# Shaping a nanobody around a target arginine

An arginine on one of the target's helices sat at the heart of this site, where a binder could both pair with its charge and lean against its long side chain. The target was a nitrogen fixation-related protein from Alphaproteobacteria, and the binder was a nanobody of 119 residues.

Here is the target: MTGASFRIAVASQNFRTITPHAGKTRRWLVFDCEEDSGAIVPADRLDLPRGMAIHDWGDRADPHPLFEMDAVIVASCGAGFLRRLGRHGVRVAVAATPDPEAEVANFLASGAMQTPFEVYLADTMARAAANHAH

And here is the starting binder: QVQLAETGGGLVQPGGARTLSCAASESISDFIVMGWYRQAPGKPRELVAEIASEIGPDYGDSLKGRFTISRDNAANTVNLQMNNLAPEDTALYYCNAVRPRRRGGTKYWGQGTQVTVSS

Folding the sequences together gives this model.
Amino acid sequence: MTGASFRIAVASQNFRTITPHAGKTRRWLVFDCEEDSGAIVPADRLDLPRGMAIHDWGDRADPHPLFEMDAVIVASCGAGFLRRLGRHGVRVAVAATPDPEAEVANFLASGAMQTPFEVYLADTMARAAANHAH
Amino acid sequence: QVQLAETGGGLVQPGGARTLSCAASESISDFIVMGWYRQAPGKPRELVAEIASEIGPDYGDSLKGRFTISRDNAANTVNLQMNNLAPEDTALYYCNAVRPRRRGGTKYWGQGTQVTVSS
Repeated sequence: MTGASFRIAVASQNFRTITPHAGKTRRWLVFDCEEDSGAIVPADRLDLPRGMAIHDWGDRADPHPLFEMDAVIVASCGAGFLRRLGRHGVRVAVAATPDPEAEVANFLASGAMQTPFEVYLADTMARAAANHAH
Repeated sequence: QVQLAETGGGLVQPGGARTLSCAASESISDFIVMGWYRQAPGKPRELVAEIASEIGPDYGDSLKGRFTISRDNAANTVNLQMNNLAPEDTALYYCNAVRPRRRGGTKYWGQGTQVTVSS
């Protein structure tokens, strides 16, 4: 059985580690992932033009490379970032460590891609709201 | 192929109200998000309002709270009530829907309905 494949982007200003400021980040590591084999393969590096960080893109609906991902992994983010990616069907995960490949593996092992998107988004938004309230 | 049909546009006086409606050719329960965007001449298409089934409505940053989005599952529509309209609200209004799929979901757009606010 050929398993699902996923495309996952990781916020990385230095193209080596997961770095903070996801909304202002123009640089991303892109991985192609295979569910059956567990393969995580570097596929691309994004160095988005000025004005294309998610913060600067705002509420625009125009095509954006990050909107074509199954998920993005970031060091931290607020509710605005979550909604901007979520309205385009993109899951957002917060990394526990700065290691991109390890965090892609952690995300896939978490069952996030097997969770219905609406449920995943609502849970993620609720966690972000709870953290802000503390 | 999902089709989205907007109705309710037209000419309206300042201070007036309009309700835009978006009918979908398939059940609206299948979309993770539905919403309204608008585009004035020379500007990018910007979010007006969106509604996600598990989260509820959200509105674009430039709005003054004069707009309300709602879902009508029985009519299979998503509606935008616009109150106290002003000339700056003149734009082509587009219905948008997102279906969960691989690689960020599939996005559908209506053809747009024009709202023109002038005396």

Every structure and outcome here reflects how a computational model saw the interface, and none was measured in a lab. Numbering runs sequentially along each chain, not by an antibody scheme.

That arginine was target R87. Binder V33 rested against it, E50 formed salt bridges with it and with target R83, and binder D58 also paired with R83. Binder I32 and I55 lay against target F117 and L121 respectively, CDR3 reached the target loop around D70, and the framework met target D59 to A61. We will compare each candidate with the best design up to that point, the reference.

## The CDR loops and the edges of the site

We begin with G56->A, R101->G and G104->Y. All told, this variant was predicted to bind far more weakly. In the reference, binder G104 made a backbone-to-backbone hydrogen bond with target M69, R101 grazed target D70, and G56 had no lasting contact. The variant could not be placed reliably. A tyrosine may have crowded that close backbone approach, but we cannot single out one change.

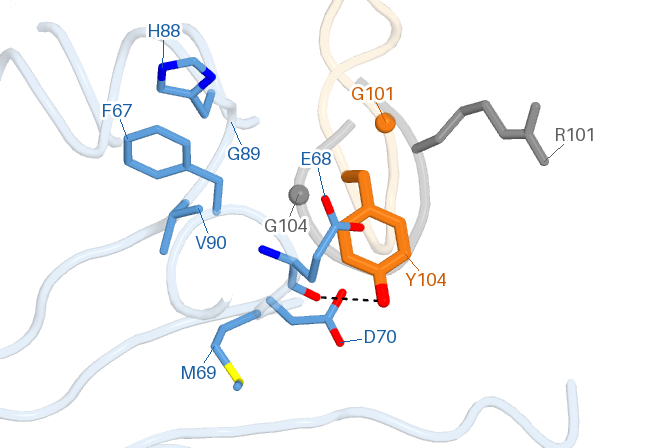
G104->Y and R101->G near target E68, M69, D70 and H88, with old side chains gray, new ones orange and target residues blue. In every panel, a dashed line is a polar contact in that particular model; the text counts only contacts that most of the models share.

For R101->W alone, the predicted effect on binding was unfavorable. The arginine had only brushed target D70, yet with tryptophan the binding pose became uncertain. Perhaps a flexible positive residue suited that acidic neighbor better than a bulky ring.

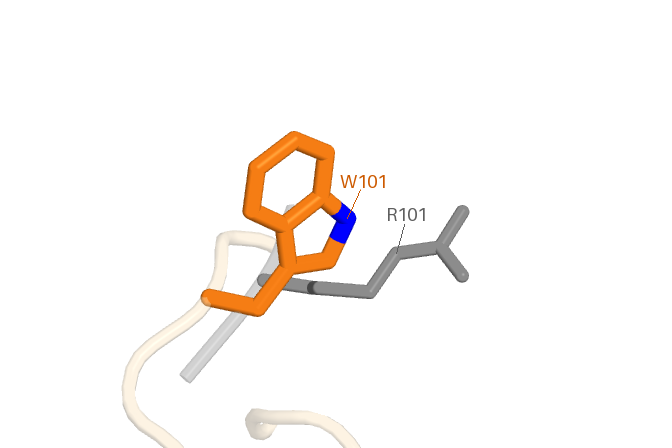
R101->W, with no target residue close enough to draw.

Now E54->V against the reference: about equivalent in modelled binding, so it was not kept. The CDR2 glutamate had rested on target E118, and valine touched both E118 and A122. Binder R102 also gained contact with target F6, and R103 a hydrogen bond to target S5. Notice that added contacts did not amount to a better design.

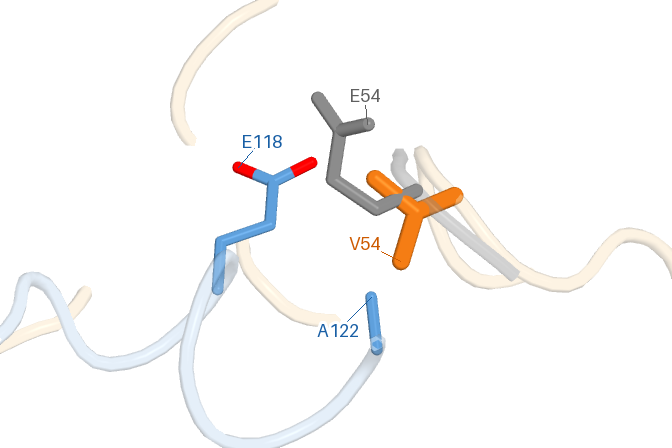
E54->V beside target E118 and A122.

Were the binder to take on R103->Y, the expected result would be a loss of binding. R103 had lain against target R7 and D70, holding D70 through a salt bridge and a backbone hydrogen bond. Tyrosine gave no dependable pose. The charge pair was probably worth more than any relief from removing a positive charge beside R7.

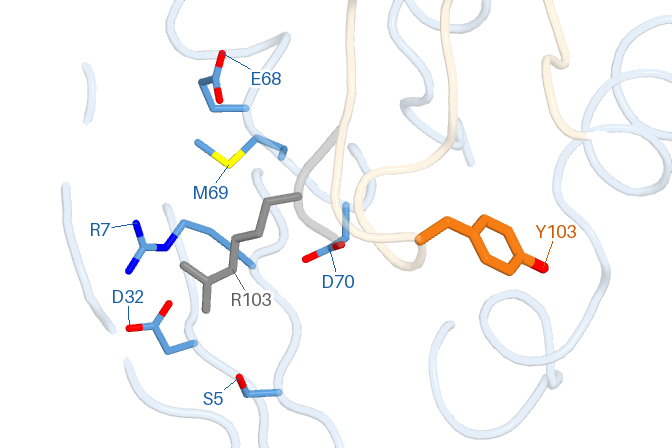
R103->Y laid onto the earlier design's pose, near target S5, R7 and D70.

The binder bearing V98->Y fell far below the reference in predicted binding. This CDR3 valine had just reached target R87, and the variant found no convincing fit. There may have been too little room for a ring.

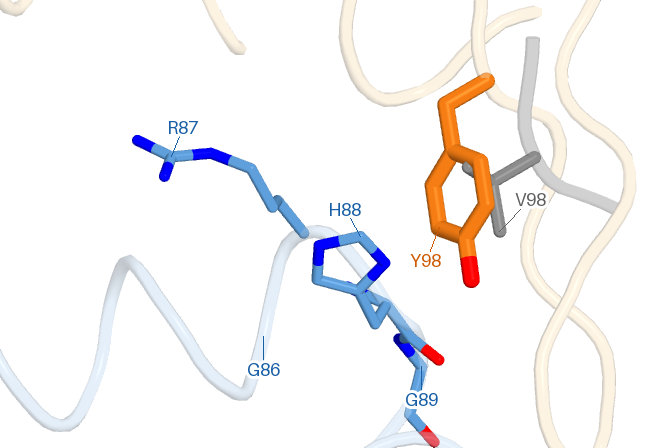
V98->Y near target G86, R87, H88 and G89.

On balance, the G56->K variant was computed to bind more weakly. G56 had no regular partner on the target, and the variant's pose was unresolved, so contacts do not explain this. The CDR2 loop may have relied on glycine's backbone freedom.

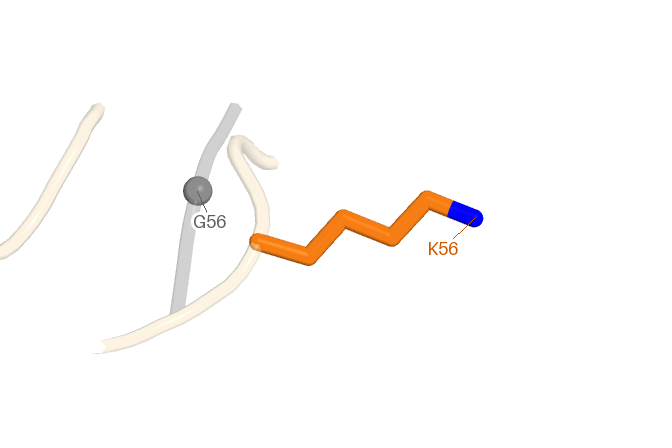
G56->K, with no target residue within drawing range.

The next candidate combined G56->H, P57->V and R102->T, and its modelled effect was unfavorable. Binder P57 had lightly touched target R83, while R102 skimmed target A4, S5 and D70. No clear arrangement emerged afterward. Replacing a glycine and a proline could have reshaped CDR2, though the lost CDR3 charge could also have mattered.

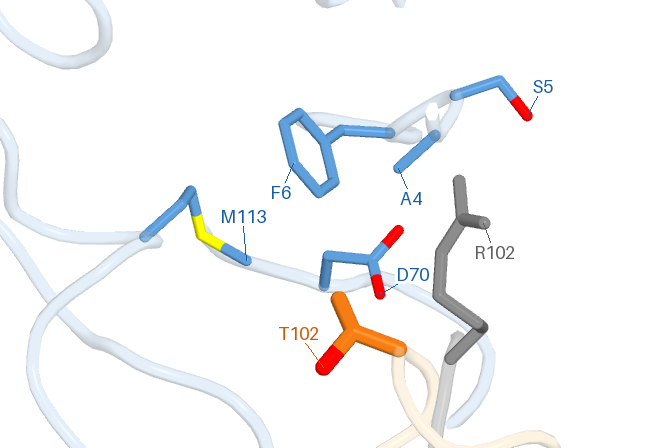
R102->T near target A4, S5, F6 and D70.

Take R102->F by itself against the reference: far weaker, by prediction. The arginine's glancing contacts with target A4, S5 and D70 gave way to an uncertain pose. They hardly account for so large a drop, although a hydrophobic ring may have been ill suited to that polar edge.

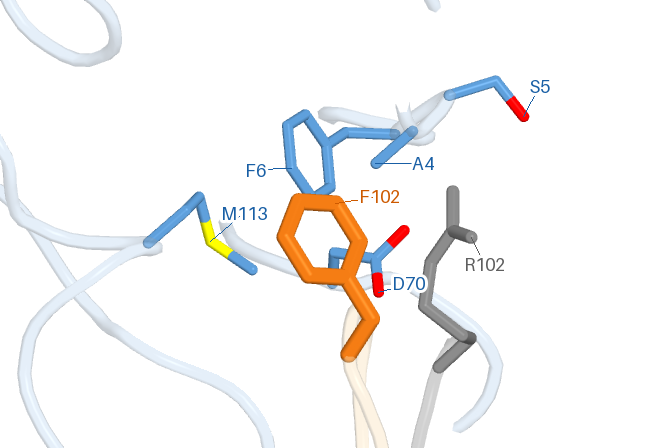
R102->F laid onto the earlier design's pose, near target A4, S5, F6 and D70.

## The arginine helix and the neighboring loops

With E50->N, D58->R and P100->T, the expected result was a large loss of binding. Binder E50 and D58 had supplied the salt bridges to the target's R83 and R87 pair, and P100 had grazed target F117. The variant had no trustworthy pose. Removing both acids and facing arginine with arginine was a plausible cause, though the changes were not separated.

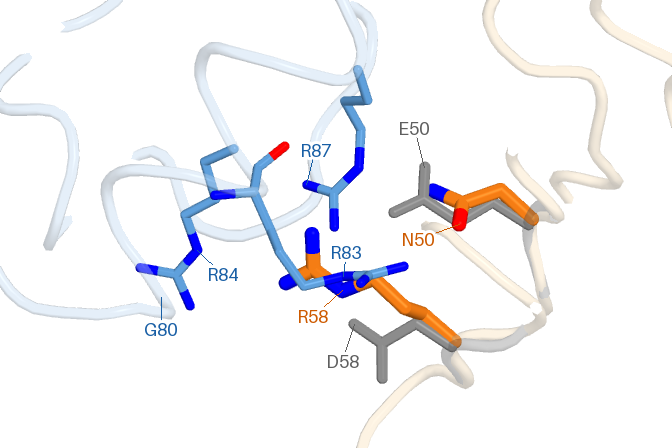
D58->R and E50->N laid onto the earlier design's pose, near target R83, R84 and R87.

The binder carrying P100->I underperformed the reference in the prediction. Proline had made only faint contact with target F117, and isoleucine left the complex poorly defined. Offering that ring a larger hydrophobic partner was apparently not enough.

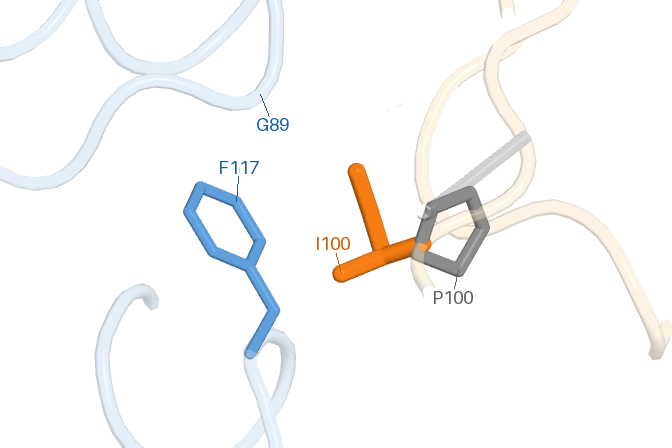
P100->I near target G89 and F117.

Taken together, P57->L, R101->S and R103->T were predicted to make binding far weaker. Binder P57 and R101 had been marginal contacts for target R83 and D70 respectively, whereas R103 had a salt bridge to D70. The variant could not be positioned with confidence. Stripping positive charge from CDR3 may have contributed, as the earlier single changes suggested.

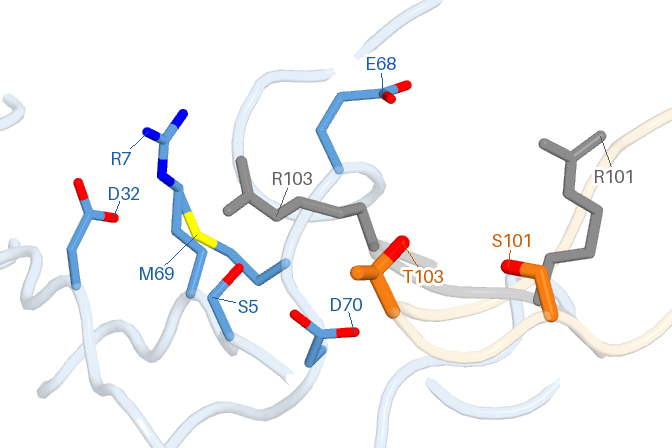
R103->T and R101->S laid onto the earlier design's pose, near target R7, E68 and D70.

For K107->Q, the computed effect on binding was strongly favorable, and this became the reference. Lysine had leaned on target H88, while glutamine hydrogen-bonded to the backbone of target A61. Elsewhere, binder Y37 gained a hydrogen bond to the target's D59 backbone, N96 gained one to target R87, and I55 reached target M125. A neutral amide may have fitted better than a positive charge near R87, letting the whole binder settle.

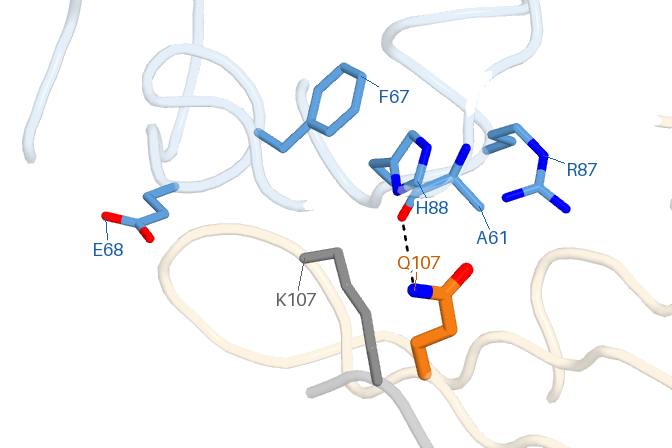
K107->Q among target A61, F67, E68, R87 and H88.

Next, D58->Y against that reference: stronger in the model, and carried forward with Q107. Aspartate had formed a salt bridge with target R83. Tyrosine stayed against that arginine and hydrogen-bonded to it instead. An aromatic ring offers arginine a broad surface, which may have more than repaid the lost charge pair.

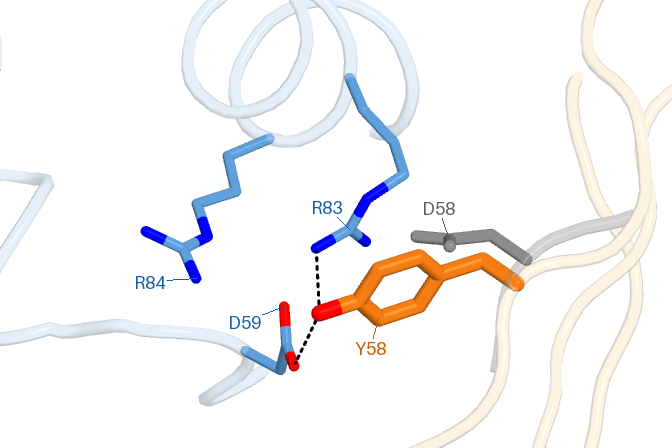
D58->Y beside target D59, R83 and R84.

Were we to add Y58->E, G105->A and Q107->E, the predicted result would be a severe loss of binding. Binder Y58 had engaged target R83, G105 had bonded backbone to backbone with target H88, and Q107 had held the target's A61 backbone. No reliable pose remained. Charged glutamate cannot donate glutamine's hydrogen bond, and alanine may have crowded the backbone pairing, but the blame cannot be divided.

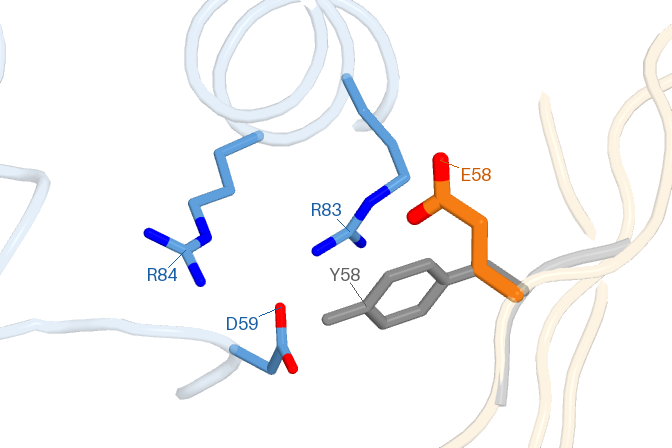
Y58->E laid onto the earlier design's pose, near target D59, R83 and R84.

## Between the arginines and the helix bearing L121

The binder with E54->N was predicted to perform much like the reference, which stayed in place. Glutamate by now rested on target A122. Asparagine kept that contact and added a hydrogen bond to the target's E118 backbone. As with valine, the position seemed tolerant.

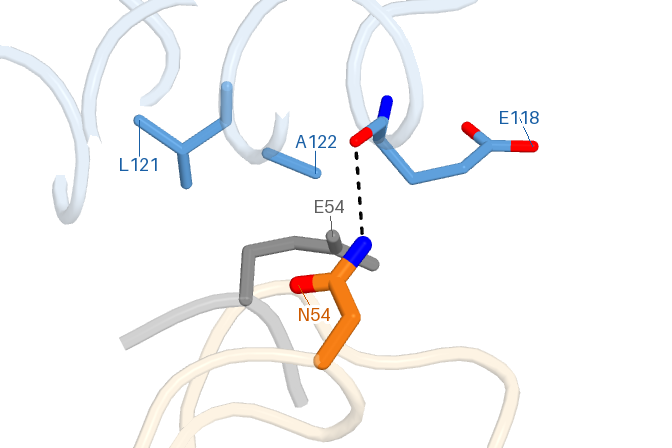
E54->N near target E118, L121 and A122.

Overall, the V33->Y variant was modelled to bind more weakly. Like valine, this CDR1 tyrosine lay against target R87, and it also reached target L121, while binder Y37 gained a hydrogen bond to R87. But binder I32 and E50 both lost their packing against that arginine. The ring seems to have won its contacts at its neighbors' expense.

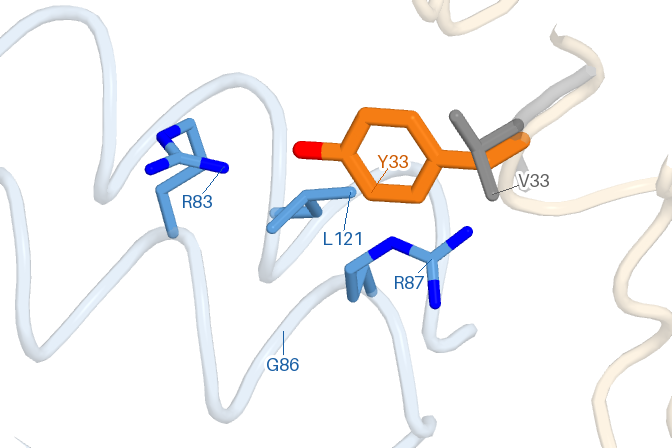
V33->Y near target R83, G86, R87 and L121.

For A52->L, E54->G and P100->K together, the predicted effect was favorable, and all three entered the reference. Where alanine had no steady partner, leucine spanned target R83 and L121. Glycine gave up target A122. Lysine kept proline's contact with target F117, and also lay against target G89 and hydrogen-bonded to its backbone.

CDR3 adjusted too. Binder R103 moved its hydrogen bond with target S5 onto that residue's backbone and gained contact with target E68 and M69. The backbone hydrogen bonds from R103 to target D70 and from G104 to target M69 disappeared. Filling space at 52 or anchoring the loop at 100 could explain the gain, but neither was tried alone.

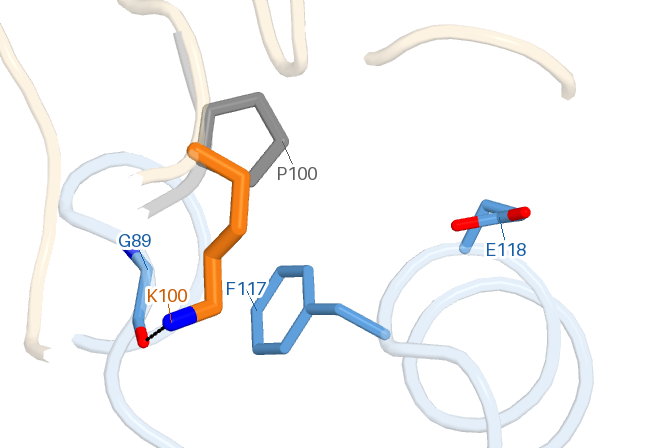
P100->K near target G89, F117 and E118.

Now L52->R, Y58->D and K100->P against the reference: far weaker in predicted binding. These replaced the leucine between target R83 and L121, the tyrosine on R83 and the lysine bonded to target G89, and the pose became indeterminate. Two changes restored starting residues that had been compatible with a defined pose, so a new positive charge beside R83 was a reasonable, if unproven, suspect.

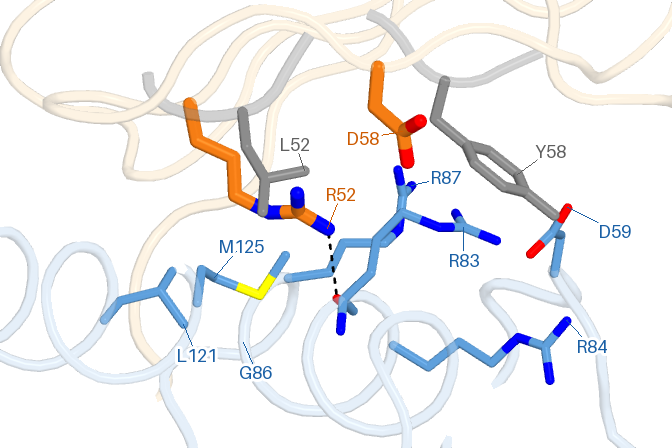
L52->R and Y58->D near target D59, R83, R87 and L121.

## The interface as a whole

The best design carried A52->L, E54->G, D58->Y, P100->K and K107->Q. It was predicted to bind far better than the start, with a confidently modelled interface.

Here is its sequence: QVQLAETGGGLVQPGGARTLSCAASESISDFIVMGWYRQAPGKPRELVAEILSGIGPYYGDSLKGRFTISRDNAANTVNLQMNNLAPEDTALYYCNAVRKRRRGGTQYWGQGTQVTVSS

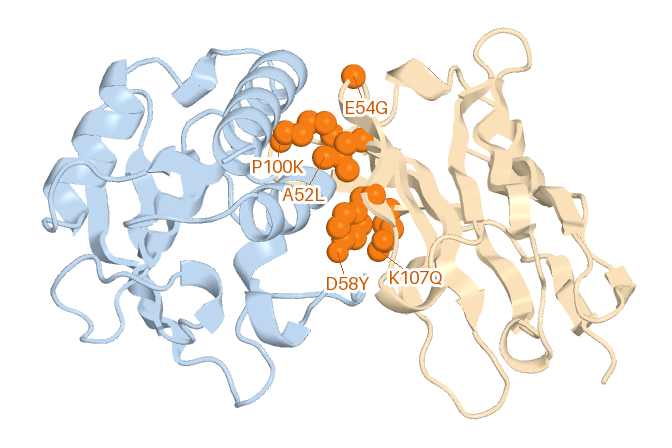
The whole final complex, with the target pale blue, the binder pale orange and side chains that differ from the start as orange spheres.

So what did this target want? The predictions favored surrounding target R83 and R87 with mixed chemistry: an acid at binder position 50, tyrosine at 58, an amide at 96 and compact hydrophobic residues at 32 and 33. In the best design, aliphatic side chains at binder 52 and 55 covered target L121, while 54 tolerated variety.

Along the target's loops, the predictions favored hydrogen bonds to its backbone, most clearly from a neutral glutamine at binder 107, accompanied by Y37, K100 and G105. They also favored keeping binder R103 opposite target D70.

They argued against aromatic rings at binder 33, 98 and 101 to 103, and against replacing G56. Combinations that replaced the CDR3 glycines or put an arginine beside target R83 also fared poorly, though those lessons were less certain because other changes came along with them.